Student: The target is a YtkA-like domain-containing protein from Bacillaceae.

Target sequence: MKKLIILLFLILTLAGCSNKNETQSKEKIPELIEVSVETVPADLKPNDEIMIQAKITQGKEVVTDADDMKFEIWKEGAPDQEHEKIKGELNKEEGTYFVKKTFNEPGLYYVIAHVTARGMHNMPQVELEVAE

Starting binder: KIYKQIIYRKYKEDGNEIEVLIIRAYDKKTGIIYQFIFIKITHKDENGNIIGIEFIFEFKILN

The two are predicted to dock like this:
Amino acid sequence: MKKLIILLFLILTLAGCSNKNETQSKEKIPELIEVSVETVPADLKPNDEIMIQAKITQGKEVVTDADDMKFEIWKEGAPDQEHEKIKGELNKEEGTYFVKKTFNEPGLYYVIAHVTARGMHNMPQVELEVAE
Amino acid sequence: KIYKQIIYRKYKEDGNEIEVLIIRAYDKKTGIIYQFIFIKITHKDENGNIIGIEFIFEFKILN
Repeated sequence: MKKLIILLFLILTLAGCSNKNETQSKEKIPELIEVSVETVPADLKPNDEIMIQAKITQGKEVVTDADDMKFEIWKEGAPDQEHEKIKGELNKEEGTYFVKKTFNEPGLYYVIAHVTARGMHNMPQVELEVAE
Repeated sequence: KIYKQIIYRKYKEDGNEIEVLIIRAYDKKTGIIYQFIFIKITHKDENGNIIGIEFIFEFKILN
């Protein structure tokens, strides 16, 4: 982090020196997609089939035309090769992408929703706790 | 709750190539969300040669 910040600062000063006019940087970021991840039910127990849902929005619009939507699911400590990757299914009525999942063991799990939509990539990672 | 989030976008504006990388990290102890924004602007000539590169960094605390 600190080395990257120092490098960025140095490069900006060099660019400023080579361009005598004020550098035109973008003051606003185009409207981003947002991705939320939830489970149904919220309280998770082993051996129950649950639903993991991702809702994709852009401003007030619900996005249902994602180019790609995959859930990556793993238990804490699992090596990358054991991470499960499942294509999300569109629920048109709810405006969500989902996967059904059963966790066989209690513990801490992670989910990444891998979303490509509207020319953007958004990959939120959430923690899920499956109670004993 | 989102533990961390990576957002990336690449687009062109006025002949420049703009890349935006946003990293959000959630601190479970405090509930604070840290947001790091990295912007790279690549200036190209008519032949596609790189003639300049700019970096902009922004740090924000959300909540």

Tutor: Every structure and outcome here reflects a computed prediction of the interface rather than a laboratory measurement.

Student: The first mutant has Q5S and E13Q. Binder Gln5 hydrogen-bonds to target Asn122 and touches Pro124, while binder Glu13 forms a salt bridge with target Lys26. What happens?

Tutor: Predicted binding is reduced, and no reliable pose emerges. Shortening one side chain and neutralizing the other may weaken both polar links.

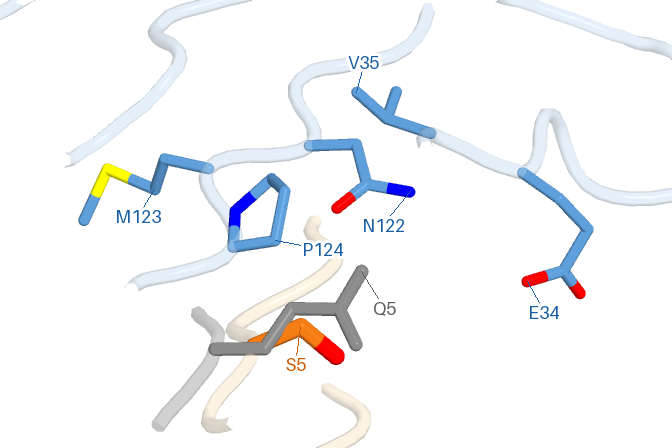
Q5S near target Asn122 and Pro124, with the old side chain gray, the new one orange and target residues blue. Here and below, any dashes link polar atoms that lie close in one sampled model; only those that persist from model to model count as bonds in the text.

Student: What about Y3S with Q5Y? Binder Tyr3 pairs backbones with target Gln125 and rests against Val126.

Tutor: This mutant is predicted to bind worse, and its placement is uncertain. Serine may sacrifice packing, or tyrosine may crowd position 5.

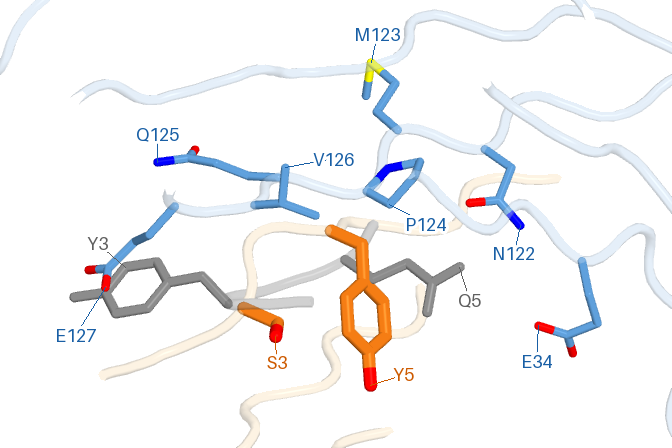
Q5Y and Y3S overlaid on the earlier pose, near target Asn122, Gln125 and Val126.

Student: And R9F with A25I? Binder Arg9 lies against target Pro30 and Met120; binder Ala25 has no steady contact.

Tutor: Predicted binding is greatly improved, making this the baseline. The pose shifts, and Phe9 adds target Leu32 to arginine's partners. An aromatic ring probably suits this nonpolar patch better than a charge, though Ile25 could help by favoring the binder's strand.

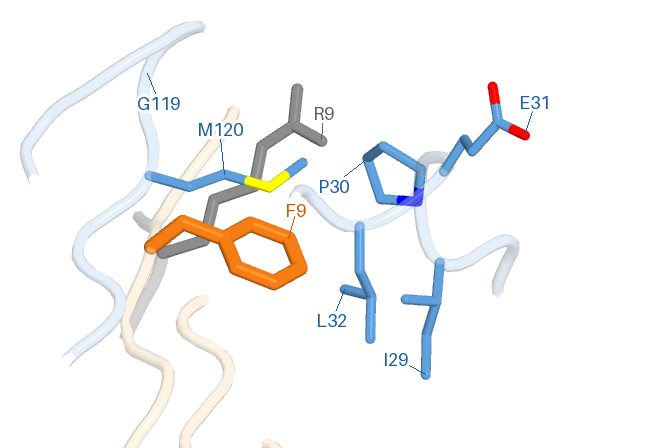
R9F beside target Pro30, Leu32 and Met120.

Student: How does I2W fare with Q5Y? Binder Ile2 touches target Pro124 and Val126, and Gln5 still bonds to target Asn122.

Tutor: The pair is predicted to weaken binding sharply, leaving no dependable pose. Two large rings may not fit around target Pro124.

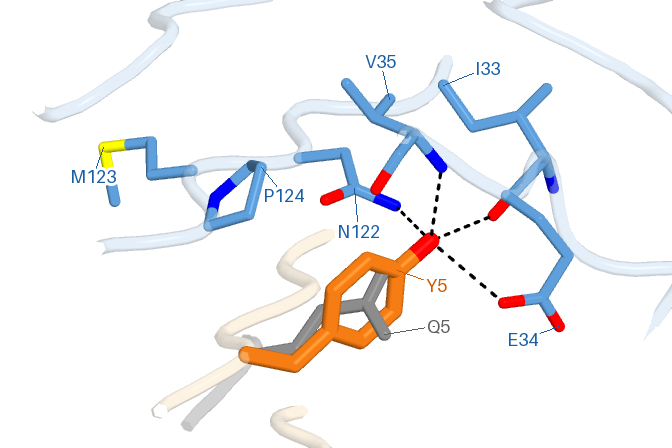
Q5Y near target Asn122 and Pro124.

Student: What of I39N and E54L? Binder Ile39 grazes target Ile29, and binder Glu54 has no regular partner.

Tutor: Predicted binding is essentially unchanged, so the baseline stays. Neither new residue holds a contact, and binder Tyr11 loses its hydrogen bond to the target's Lys28 backbone. These interactions seem peripheral.

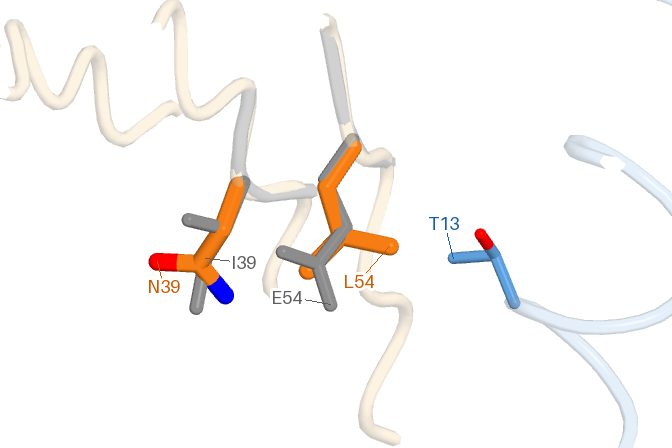
I39N and E54L with target Thr13, the old binder overlaid on the new pose.

Student: And K1T with F55V? Binder Lys1 brushes target Val37 and Gln125 through Glu127; binder Phe55 skims target Leu14 through Cys17.

Tutor: The mutant is predicted to bind about equally well and is not kept. Thr1 just reaches target Glu127, and Val55 has no steady partner. Packing gained elsewhere, including binder Ile7 against target Leu32, may offset small losses.

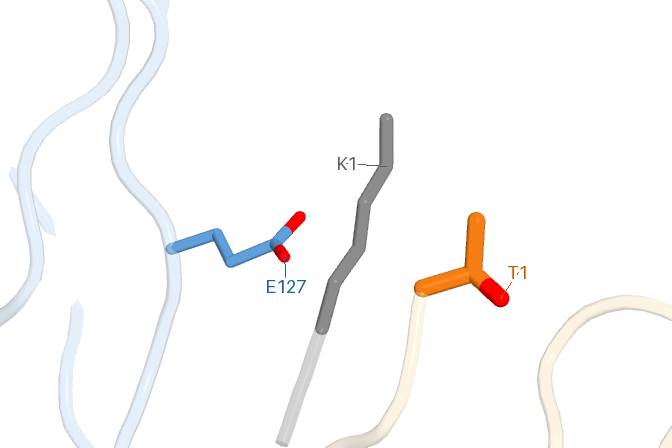
K1T near target Glu127, the old binder overlaid on the new pose.

Student: What do I22M and I41V do? Binder Ile22 sits against target Leu32; binder Ile41 makes no lasting contact.

Tutor: They are predicted to impair binding. Met22 still meets Leu32, but binder Gln5 loses its packing against target Asn122. Flexible methionine might support the sheet less well, though the contacts offer no clear explanation.

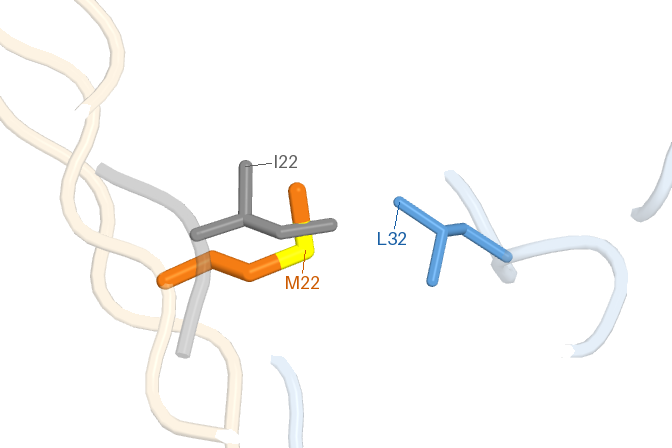
I22M beside target Leu32.

Student: How about I37T with F38L? Binder Ile37 leans on target Ile29, while binder Phe38 has no consistent partner.

Tutor: These substitutions are predicted to destabilize the complex severely, and no convincing pose remains. Threonine may spoil a hydrophobic contact, or losing the ring may disturb the binder's fold.

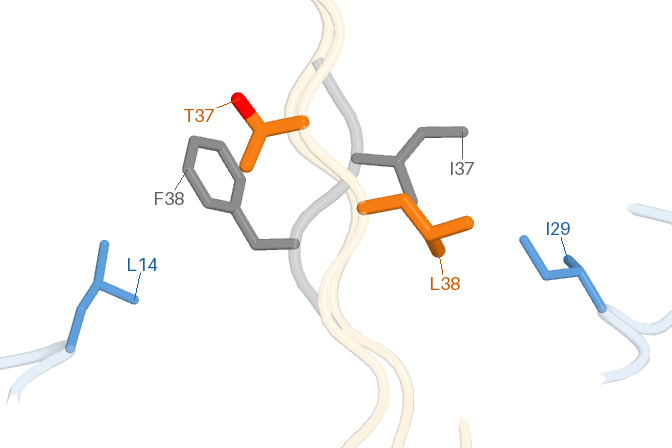
I37T and F38L overlaid on the earlier pose, with target Leu14 and Ile29.

Student: And K4S with I39K? Binder Lys4 pairs backbones with target Gln125 and lies against it; Ile39 lightly touches target Ile29.

Tutor: Predicted binding is greatly reduced, with no trustworthy placement. Serine may favor the strand less. Position 39 tolerates asparagine in the earlier mutant, so any harm there probably reflects lysine's charge or length.

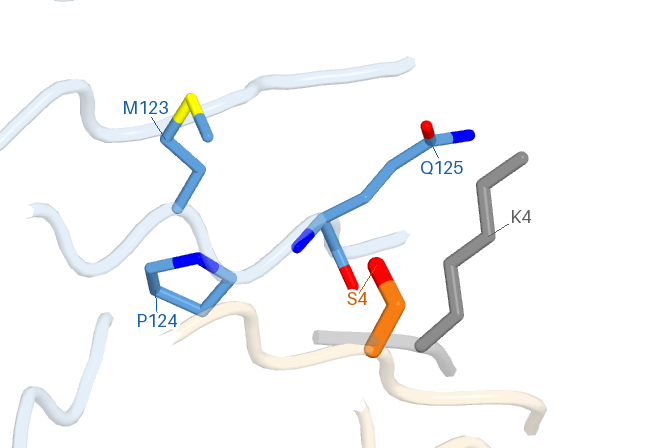
K4S overlaid on the earlier pose, near target Pro124 and Gln125.

Student: What about Y3F and Q5R? Binder Tyr3 and Gln5 engage target Gln125 and Asn122, respectively.

Tutor: The mutant is predicted to bind worse. Both positions keep their hydrogen bonds, and Arg5 adds one to the target's Val35 backbone. However, the pose shifts, separating binder Ile7, Ile22 and Arg24 from target Asn122, Leu32 and Glu34, respectively. Those losses probably outweigh the extra bond.

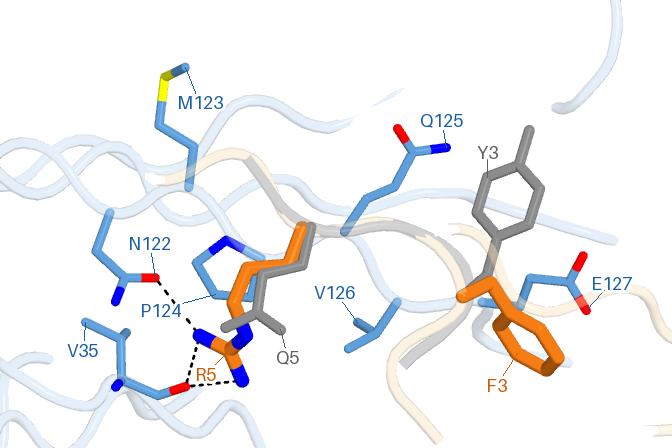
Q5R and Y3F near target Val35, Asn122 and Gln125, the old binder overlaid on the new pose.

Student: And Q5N with Y11F? Binder Gln5 bonds to target Asn122; binder Tyr11 bonds to the target's Lys28 backbone and touches Pro30.

Tutor: Predicted binding is improved, and both substitutions enter the baseline. In a shifted pose, Asn5 keeps the Asn122 bond and adds one to the target's Met123 backbone. Phe11 only brushes target Lys28, while binder Glu54 gains a salt bridge to target Lys20. The shorter amide may fit the paired strands better, though its contribution is not isolated.

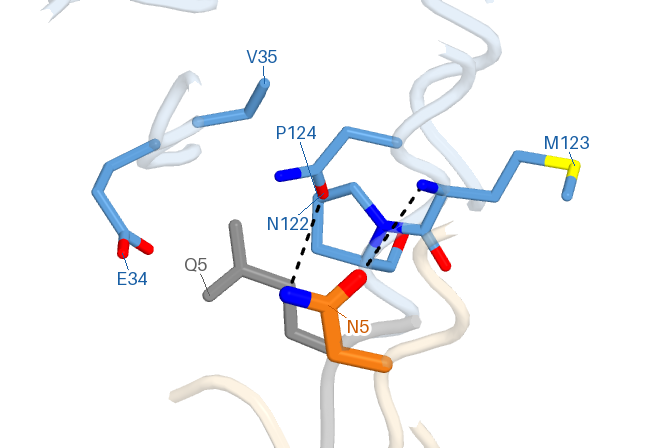
Q5N near target Asn122, Met123 and Pro124.

Student: What follows from F11D and I22V? Binder Phe11 grazes target Lys28, and Ile22 rests on target Leu32.

Tutor: They are predicted to weaken binding. Asp11 finds no steady partner and Val22 scarcely reaches Leu32. The lost hydrophobic bulk seems to matter more than new packing elsewhere against target Ile29.

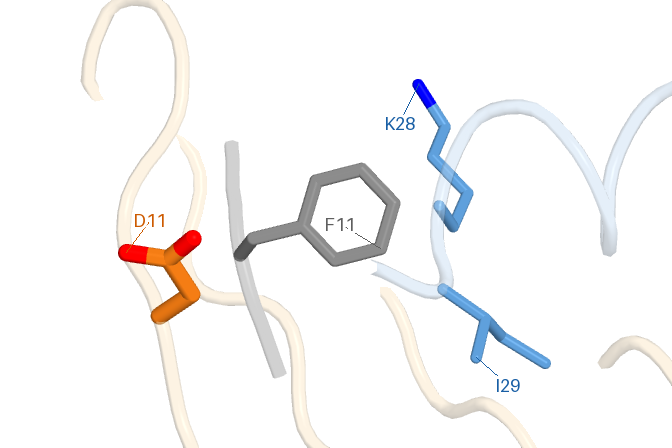
F11D near target Lys28 and Ile29.

Student: And I7L with Y8L? Binder Ile7 touches target Asn122; binder Tyr8 pairs backbones with target His121 and lies against it.

Tutor: This mutant is predicted to bind far worse. The pose moves, and although Leu7 gains target Leu32, Leu8 keeps only the backbone bond and binder Asn5 loses its bond to target Met123. Isoleucine and tyrosine favor strands more than leucine does, which may explain this.

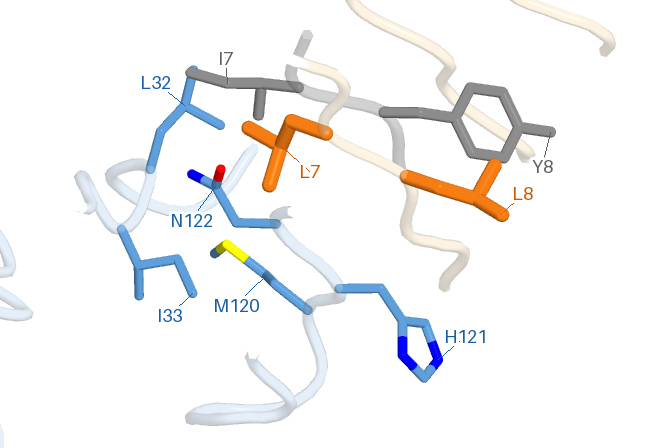
I7L and Y8L near target Leu32, His121 and Asn122.

Student: How do N5L and I7S fare? Binder Asn5 bonds to target Asn122 and Met123, and Ile7 touches that same asparagine.

Tutor: Predicted binding is sharply reduced, and the pose becomes uncertain. Leucine cannot make the amide's hydrogen bonds, and serine probably gives up packing.

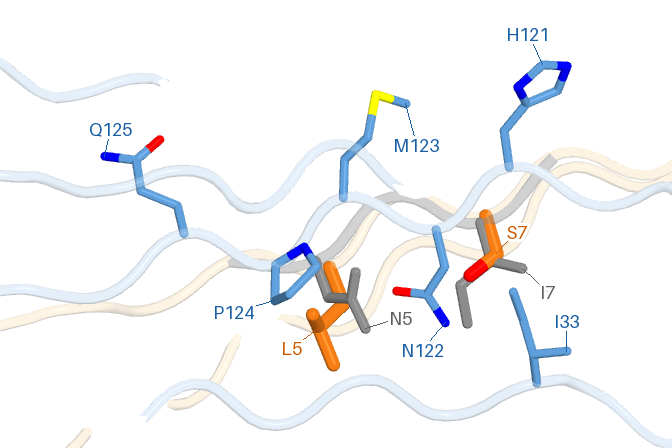
N5L and I7S overlaid on the earlier pose, near target Asn122 and Met123.

Student: What about N5S with R24E? Binder Asn5 has those same bonds, and binder Arg24 forms a salt bridge with target Glu34.

Tutor: The pair is predicted to destabilize the complex greatly. In a shifted pose, Ser5 retains target Asn122 and Pro124 but loses Met123. The salt bridges to target Glu34 and Lys20 disappear, and Glu24 plausibly repels Glu34.

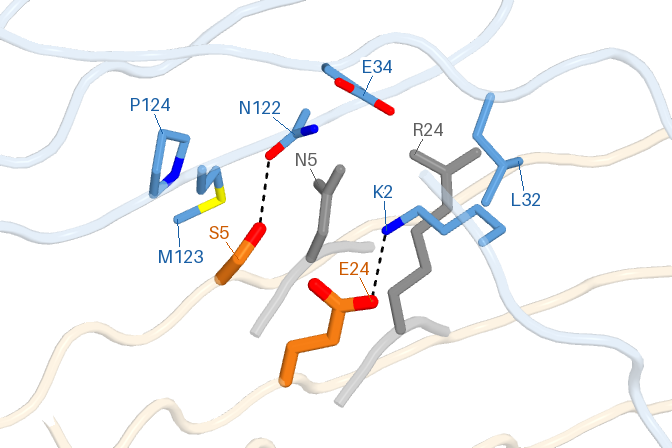
N5S and R24E near target Glu34, Asn122 and Met123.

Student: And I33T with T42I? Neither binder Ile33 nor Thr42 steadily touches the target.

Tutor: They are predicted to strengthen binding and join the baseline. Neither new residue makes steady contact. Binder Glu13 gains packing against target Lys28, while binder Glu54 loses its salt bridge. The contacts do not explain the gain; an effect on the binder's own sheet is possible.

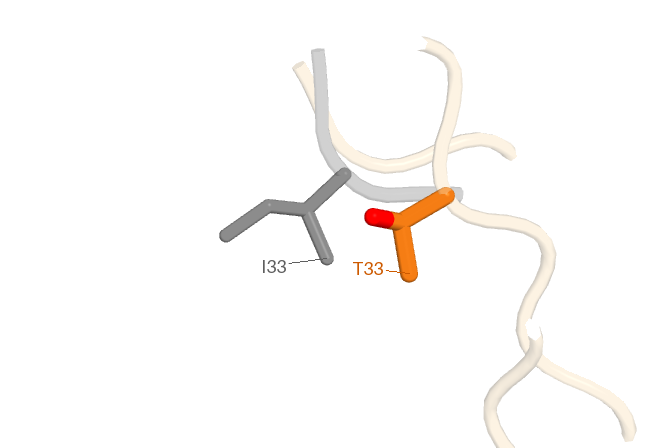
I33T, with no target residue close enough to draw.

Student: Which design is best overall?

Tutor: The one carrying Q5N, R9F, Y11F, A25I, I33T and T42I. It is predicted to bind far better than the start, with a confidently modelled interface.

Final binder: KIYKNIIYFKFKEDGNEIEVLIIRIYDKKTGITYQFIFIKIIHKDENGNIIGIEFIFEFKILN

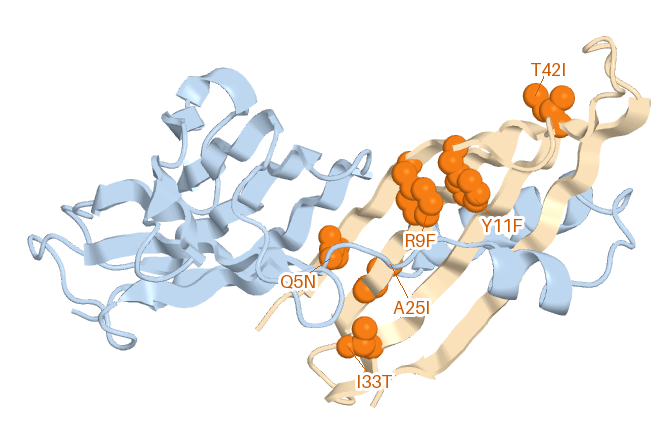
The final complex, with the target pale blue, the binder pale orange and side chains changed from the start as orange spheres.

Student: What does this target want from a binder?

Tutor: The predictions favor a strand whose positions 3, 4, 6 and 8 pair backbones with target Gln125, Met123 and His121. Along it, they favor a short amide at 5 for target Asn122 and Met123, isoleucine at 7, tyrosine at 3 and 8, and an aromatic ring at 9 for target Pro30, Leu32 and Met120. Nearby, they favor isoleucine at 22 against target Leu32 and a positive charge at 24 facing target Glu34.

They disfavor mutants with bulky residues or serine at 5, negative charge at 11 or 24, lysine at 39, or smaller side chains at 37 and 38. Because the substitutions all come in pairs, each single-position preference remains an inference.